# Nanobody design against a PemK/MazF family toxin

The target is a type II toxin-antitoxin system PemK/MazF family toxin from Thermoplasmata.

Target sequence: MIIENLQIWSADVWFEEGTQSKPRPVIVVDSVSYSILQLTSKTEREGYVIKDWEKAGLRKPSVIRTDRLVILRESDFKDYVGTLTERDVEGFLTYLRSNPPYH

Starting nanobody, numbered sequentially along the chain: QVQLVESGGGSAQPGGSLRLSCAVSGSVGSIVIAGWFRQAPGKQRELVARIDSAGSSTNYADSVKGRFTISRDNGWNTVYLQSNSLKPEDSAVYYCNVEAFLRGTVLVGDYWGQGTQVTVSS

The two are predicted to dock like this:
Amino acid sequence: MIIENLQIWSADVWFEEGTQSKPRPVIVVDSVSYSILQLTSKTEREGYVIKDWEKAGLRKPSVIRTDRLVILRESDFKDYVGTLTERDVEGFLTYLRSNPPYH
Amino acid sequence: QVQLVESGGGSAQPGGSLRLSCAVSGSVGSIVIAGWFRQAPGKQRELVARIDSAGSSTNYADSVKGRFTISRDNGWNTVYLQSNSLKPEDSAVYYCNVEAFLRGTVLVGDYWGQGTQVTVSS
Repeated sequence: MIIENLQIWSADVWFEEGTQSKPRPVIVVDSVSYSILQLTSKTEREGYVIKDWEKAGLRKPSVIRTDRLVILRESDFKDYVGTLTERDVEGFLTYLRSNPPYH
Repeated sequence: QVQLVESGGGSAQPGGSLRLSCAVSGSVGSIVIAGWFRQAPGKQRELVARIDSAGSSTNYADSVKGRFTISRDNGWNTVYLQSNSLKPEDSAVYYCNVEAFLRGTVLVGDYWGQGTQVTVSS
């Protein structure tokens, strides 16, 4: 199983304060450390709103949450979902530069 | 923290070929976009080629289409520019550029190499 940068995967992500892991779409920001950002279908959440979500392999309109970087284990990754289109790659970068989440 | 080092420049005759390489090292996470730019004396730096990691889409300046090919290895440790059918107008300093996450963060940087000279004899 090869996990590469900027791929979208379904993965087990543990909630803070001991909540159970639930499979969620994530985007890989560092495949060496398995650092990811979560996606959510709650489009009112602050983050980058994906324009071409269906082409990216997602089933619903989705937002990339940029407020929390999470480090997973390789075993937490379940299924490949897809990748962003070119315009969403550029939009995501633009969003991050305009909305730096941490200093 | 992130270092880009270009190599493979030098002299060529018209119609010749050079393969430029850009070694990417340091605290680099996901590379999102890589590209090659060039600057001739007295001119502005111009885009030559770019490749994004999401769809492996490529884009080329009109002046190099069909002659130049941007590529990379699977790990994005090296970005290449295969430069064929070289012309005197291609003479410039060529710079590698990446837009990438700093490792372990969501911070996005714009990183440049120091450049490699390409000279095509007239």

All structures here are computed, and every statement about binding rests on a prediction of the interface, not a measurement.

## CDR3 and CDR1 against the helix and strands

The first variant, E99Y in CDR3, is less likely to bind than the starting design, by the model. Binder Glu99 forms a salt bridge with Arg97 on a target helix. Tyrosine lacks the negative charge, which probably accounts for the setback, although the variant cannot be placed reliably on the target.

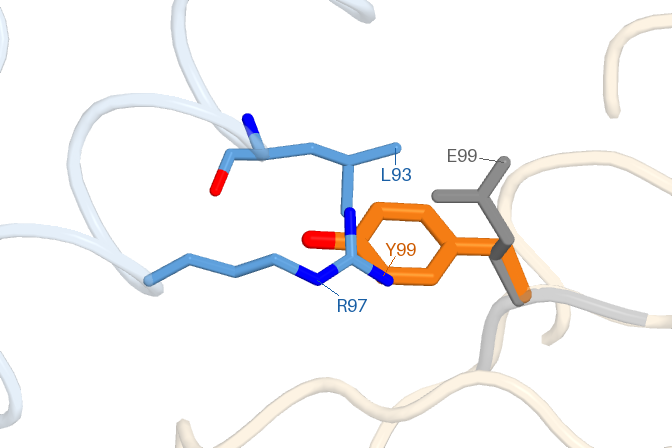
E99Y laid onto the earlier design's pose near target Leu93 and Arg97, with the old side chain gray, the new one orange and target residues blue. Only one of the repeated predictions is pictured each time, with dashes for its possible hydrogen bonds; some don't hold up in repeat predictions, and the text doesn't count them.

V106D, also in CDR3, lowers the predicted chance of binding. Binder Val106 rests against target Leu37, Leu69 and Pro101. The aspartate variant has no dependable pose, but burying a charge among these nonpolar groups would be costly.

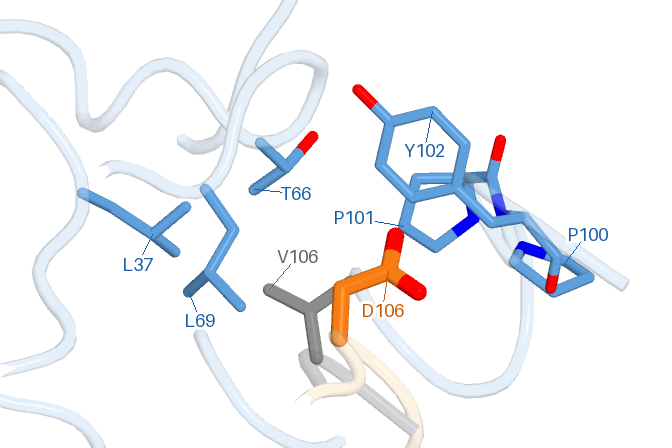
V106D laid onto the earlier design's pose, near target Leu37, Thr66, Leu69 and Pro101.

With V32Y in CDR1, the model again finds binding less likely. Binder Val32 fits against target Leu6 and Leu93. The tyrosine's position is uncertain, though its ring may be too large for the space.

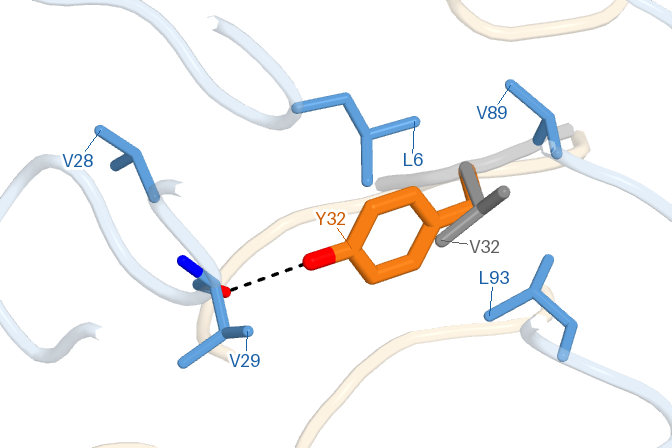
V32Y with target Leu6, Val29, Val89 and Leu93.

A variant combining S30Y, G55E and V108T is also less likely to bind, by the model. In CDR1, binder Ser30 hydrogen-bonds to target Asn5 and the Val29 backbone. Val108 in CDR3 lies against target Leu93 and Leu96, while Gly55 in CDR2 has no lasting contact. No trustworthy complex emerges, and no single change can be blamed. The starting sequence remains the working design.

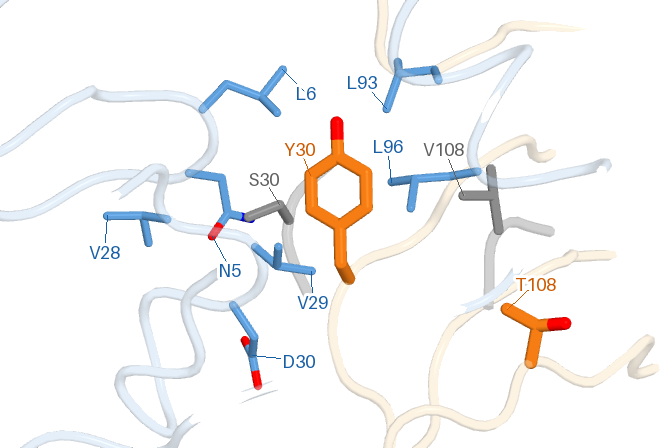
S30Y and V108T with target Asn5, Val29, Leu93 and Leu96.

## CDR2 and the surface around target Glu86

A54P makes binding more likely, by the model, and is carried forward. Binder Ala54 only grazes target Thr83, Leu84 and Val89, whereas proline settles against Thr83. Its ring also restricts the backbone and may hold CDR2 in a suitable shape.

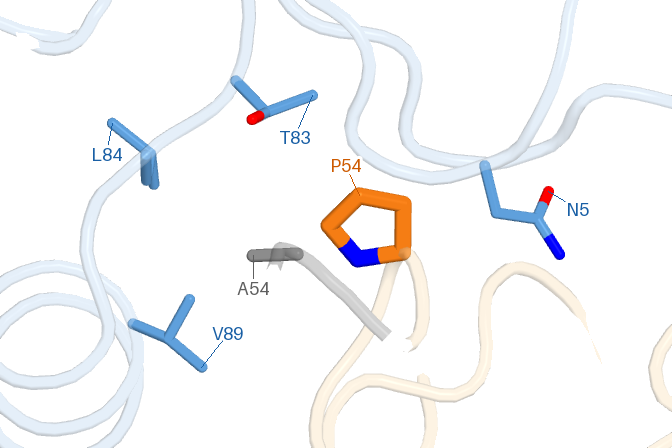
A54P with target Thr83, Leu84 and Val89.

N59D leaves the predicted likelihood of binding about the same and is not kept. Binder Asn59 hydrogen-bonds to target Glu86, while aspartate makes no steady contact. That bond apparently contributes little, as is common where water competes for polar groups.

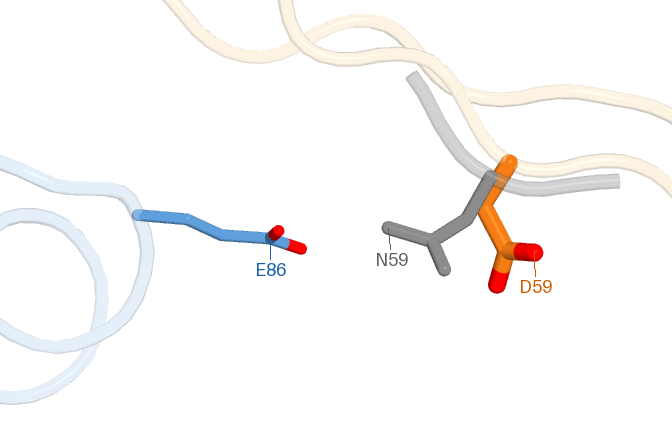
N59D beside target Glu86.

The D52F variant is far more likely to bind, by the model, and becomes the working design. Binder Asp52 hardly reaches target Glu86 and Val89, but phenylalanine lies against both. The change plausibly removes repulsion from an acidic patch while covering nonpolar surface. Elsewhere, binder Pro54 gains contact with target Glu4 and binder Phe101 with target Leu6, and binder Ser30 switches its hydrogen bond from target Asn5 to Asp30.

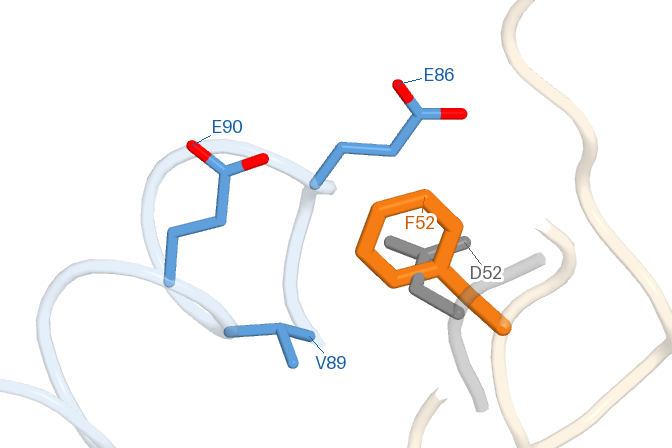
D52F with target Glu86, Val89 and Glu90.

G55Q raises the modelled chance of binding further and is retained. Binder Gly55 skims target Glu4, and glutamine only brushes Thr83 and Leu84, so direct contact explains little. The effect may be indirect: binder Ser30 returns from target Asp30 to Asn5, while binder Ser53 loses a hydrogen bond to the Asn5 backbone and Pro54 leaves target Glu4.

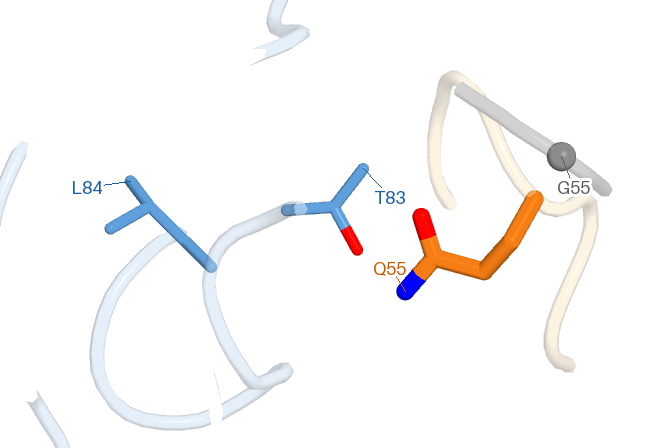
G55Q near target Thr83 and Leu84.

## The polar rim and the nonpolar center

Together, S30P, I33L and R50Y give a variant less likely to bind than the working design, by the model. Proline at binder position 30 touches target Asn5, Val29 and Asp30 but lacks serine's hydrogen bonds. In CDR1, leucine keeps Ile33's contact with target Leu93 and loses Val89. In CDR2, tyrosine gives up Arg50's salt bridge with target Glu90 and scarcely reaches it. Any of these losses could matter.

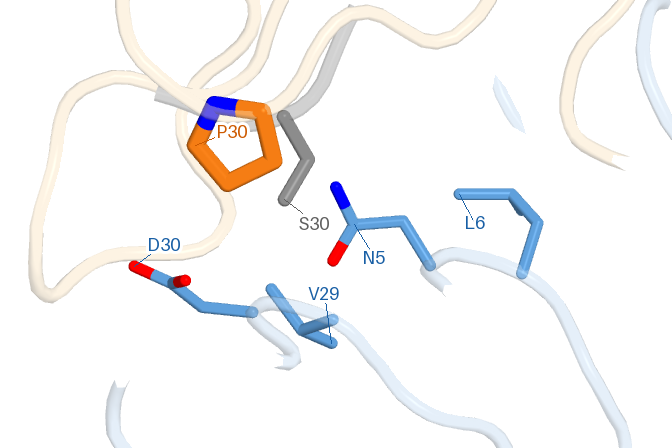
S30P with target Asn5, Leu6, Val29 and Asp30.

The combination of S53R, G104L and D110P is predicted to be far less likely to bind. The original residues make only glancing contacts: binder Ser53 with target Asn5 and Leu6, Gly104 with target Leu69, and Asp110 with target Arg97. The variant has no reliable pose. Added bulk or distorted loops could be responsible, but the contacts do not settle the question.

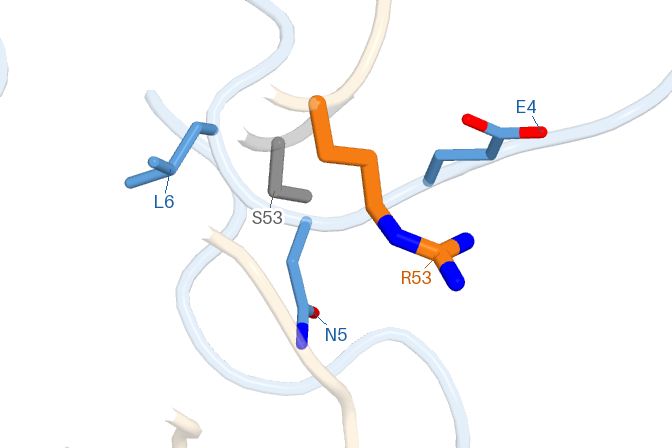
S53R near target Glu4, Asn5 and Leu6.

For S53Y, N59E and V108A together, the model also judges binding less likely. Binder Tyr53 finds no steady partner, and Glu59 loses asparagine's hydrogen bond to target Glu86. Binder Val108 spans target Leu93, Leu96 and Arg97, whereas alanine reaches only Leu96. Binder Pro54 also leaves target Thr83, and new contacts from binder Gln55 to target Glu86 and binder Gly104 to target Asp30 do not compensate. Thinner packing is a plausible cause, though this variant cannot isolate it.

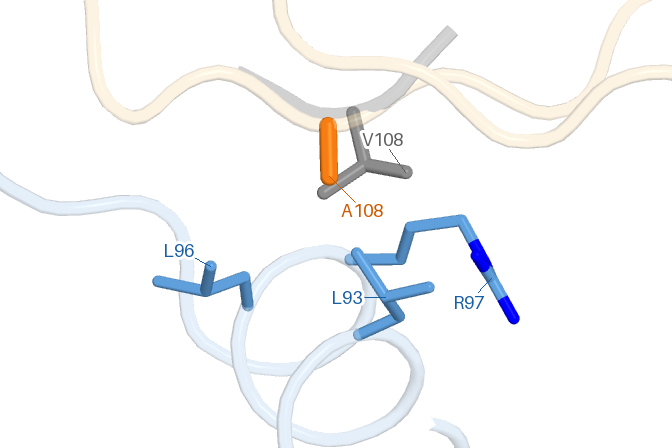
V108A with target Leu93, Leu96 and Arg97.

## CDR3 from target Asp30 to Pro101

R103P, V106I and G109A jointly make the nanobody more likely to bind, by the model, and all enter the working design. Proline gives up binder Arg103's salt bridge with target Asp30, but the binder's Gly104 backbone now hydrogen-bonds to that residue. Isoleucine keeps Val106's contacts with target Val29, Leu37, Leu96 and Pro101 and adds Thr66. Alanine loses Gly109's faint contact with target Arg97. Binder Phe101 also gains target Leu93, and binder Leu107 gains target Pro101, suggesting a better-seated loop.

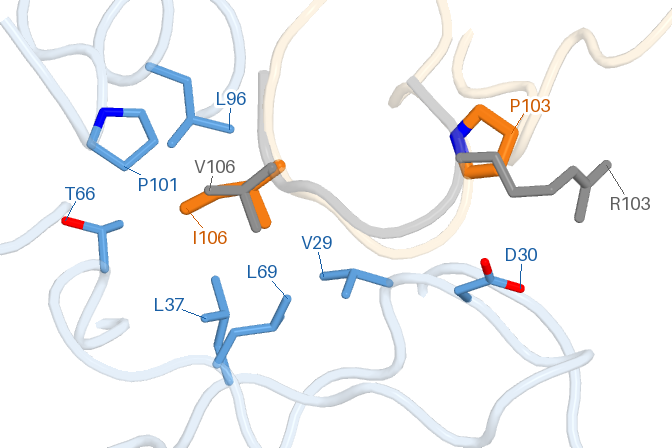
V106I and R103P with target Val29, Asp30, Leu37, Thr66, Leu96 and Pro101.

Reversing one of these changes with I106V has little effect on predicted binding, and Ile106 stays. Valine loses target Thr66 but keeps the rest of the patch, while binder Leu107 slips away from target Pro101. Either branched side chain serves, so the preceding gain probably owes more to R103P, G109A or both.

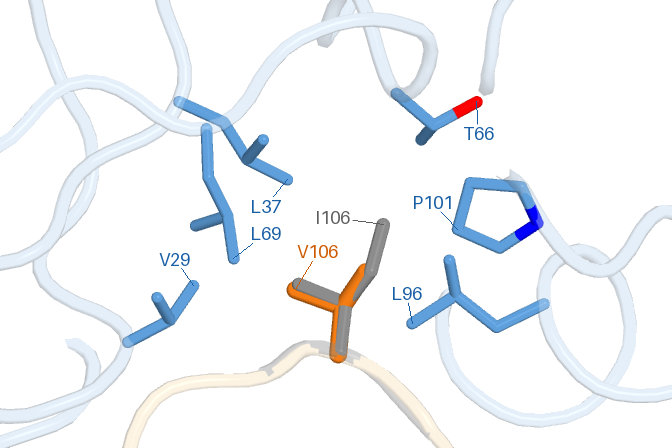
I106V with target Val29, Leu37, Thr66, Leu96 and Pro101.

V108D is less likely to bind, by the model. Aspartate forms a salt bridge with target Arg97 but gives up valine's packing with Leu93 and Leu96. Binder Glu99 also loses target Leu93, and binder Leu107 loses target Pro101. The new ion pair seems a poor exchange for nonpolar cover.

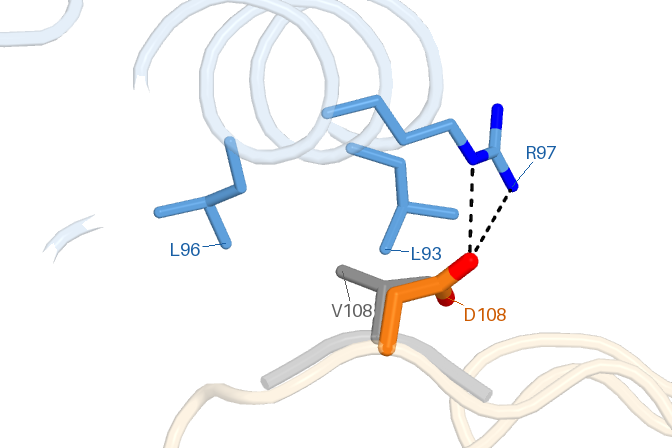
V108D with target Leu93, Leu96 and Arg97.

The model rates D110E about as likely to bind as the working design, which keeps Asp110. Both side chains merely graze target Arg97, so the extra length adds no useful contact.

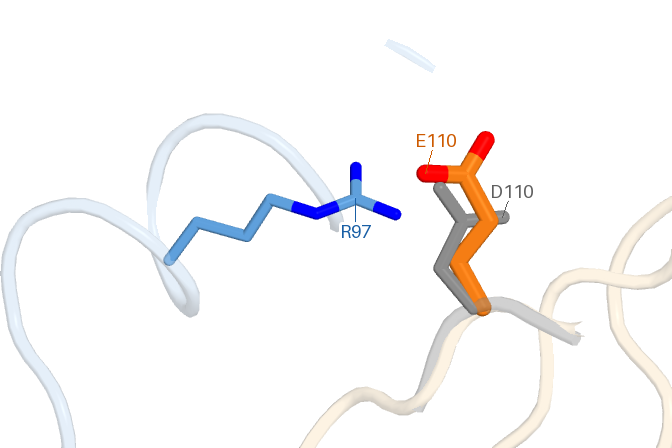
D110E near target Arg97.

## CDR2 and CDR1 around target Asn5 and Leu6

With P54L, binding becomes far less likely, by the model. Binder Pro54 now nestles against target Leu6, Gln7 and Thr83, and leucine keeps Leu6 and Thr83 but not Gln7. The losses spread: binder Ser30 stops packing with target Asn5, Val32 leaves target Leu6, and Gly104 loses its bond to target Asp30. Since both alanine and leucine fare worse here, proline's shape and rigidity probably matter more than nonpolar bulk.

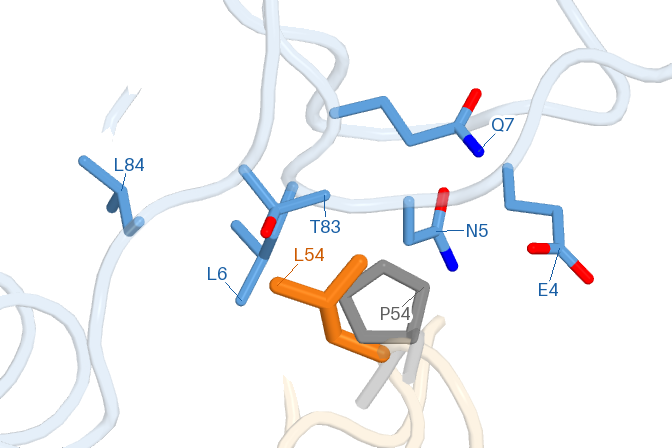
P54L with target Asn5, Leu6, Gln7 and Thr83.

S30K reduces the predicted likelihood of binding. Lysine still touches target Asn5 and gains a salt bridge with Asp30, but serine's hydrogen bonds to Asn5 and the Val29 backbone disappear. So does the bond from binder Gly104 to target Asp30, perhaps because lysine competes for that partner.

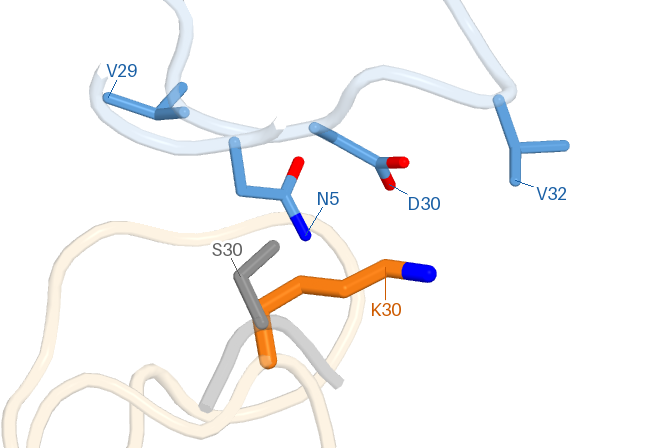
S30K with target Asn5, Val29 and Asp30.

The reversion Q55G is less likely to bind, by the model, so Gln55 stays. Light contact again shifts from target Thr83 and Leu84 to Glu4. Binder Ser53 regains the target Asn5 backbone and Pro54 regains target Glu4, but Ser30 loses target Asn5 and Phe101 loses target Phe92. This largely mirrors G55Q and suggests that position 55 influences how the loops sit.

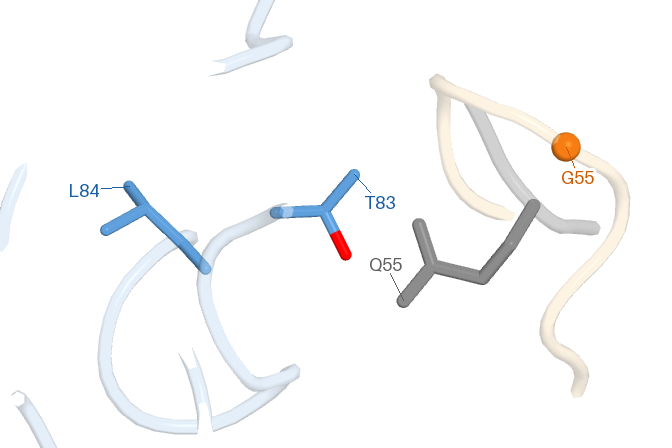
Q55G near target Thr83 and Leu84.

## What the target favors

The best design carries D52F, A54P, G55Q, R103P, V106I and G109A. By the model, it is far more likely to bind than the starting nanobody, and its interface is predicted with confidence.

Final sequence: QVQLVESGGGSAQPGGSLRLSCAVSGSVGSIVIAGWFRQAPGKQRELVARIFSPQSSTNYADSVKGRFTISRDNGWNTVYLQSNSLKPEDSAVYYCNVEAFLPGTILVADYWGQGTQVTVSS

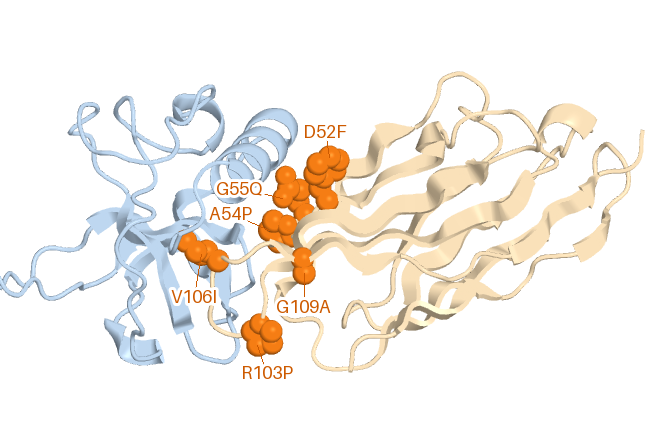
The whole final complex, with the target pale blue, the binder pale orange and side chains that differ from the start as orange spheres.

The predictions favor nonpolar cover for the target's helix and neighboring strands. Binder Val32, Ile33, Phe101 and Val108 converge on target Leu93, with Phe101 also reaching Leu6, Val29, Phe92 and Leu96. Position 106 suits valine or isoleucine against target Leu37 and Pro101. In CDR2, the model prefers phenylalanine at 52 over target Glu86 and Val89, proline at 54 against target Thr83, and glutamine over glycine at 55.

Around this center, the favored design keeps a small hydrogen-bonding Ser30 at target Asn5 and Val29, a backbone bond from Gly104 to target Asp30, and salt bridges from Glu99 to target Arg97 and Arg50 to target Glu90. Of these, only Ser30 and Glu99 are tested alone. The predictions argue against aspartate at binder positions 52, 106 and 108, tyrosine at 32 or 99, and leucine at 54. They also disfavor new salt bridges gained at the expense of close packing or existing hydrogen bonds.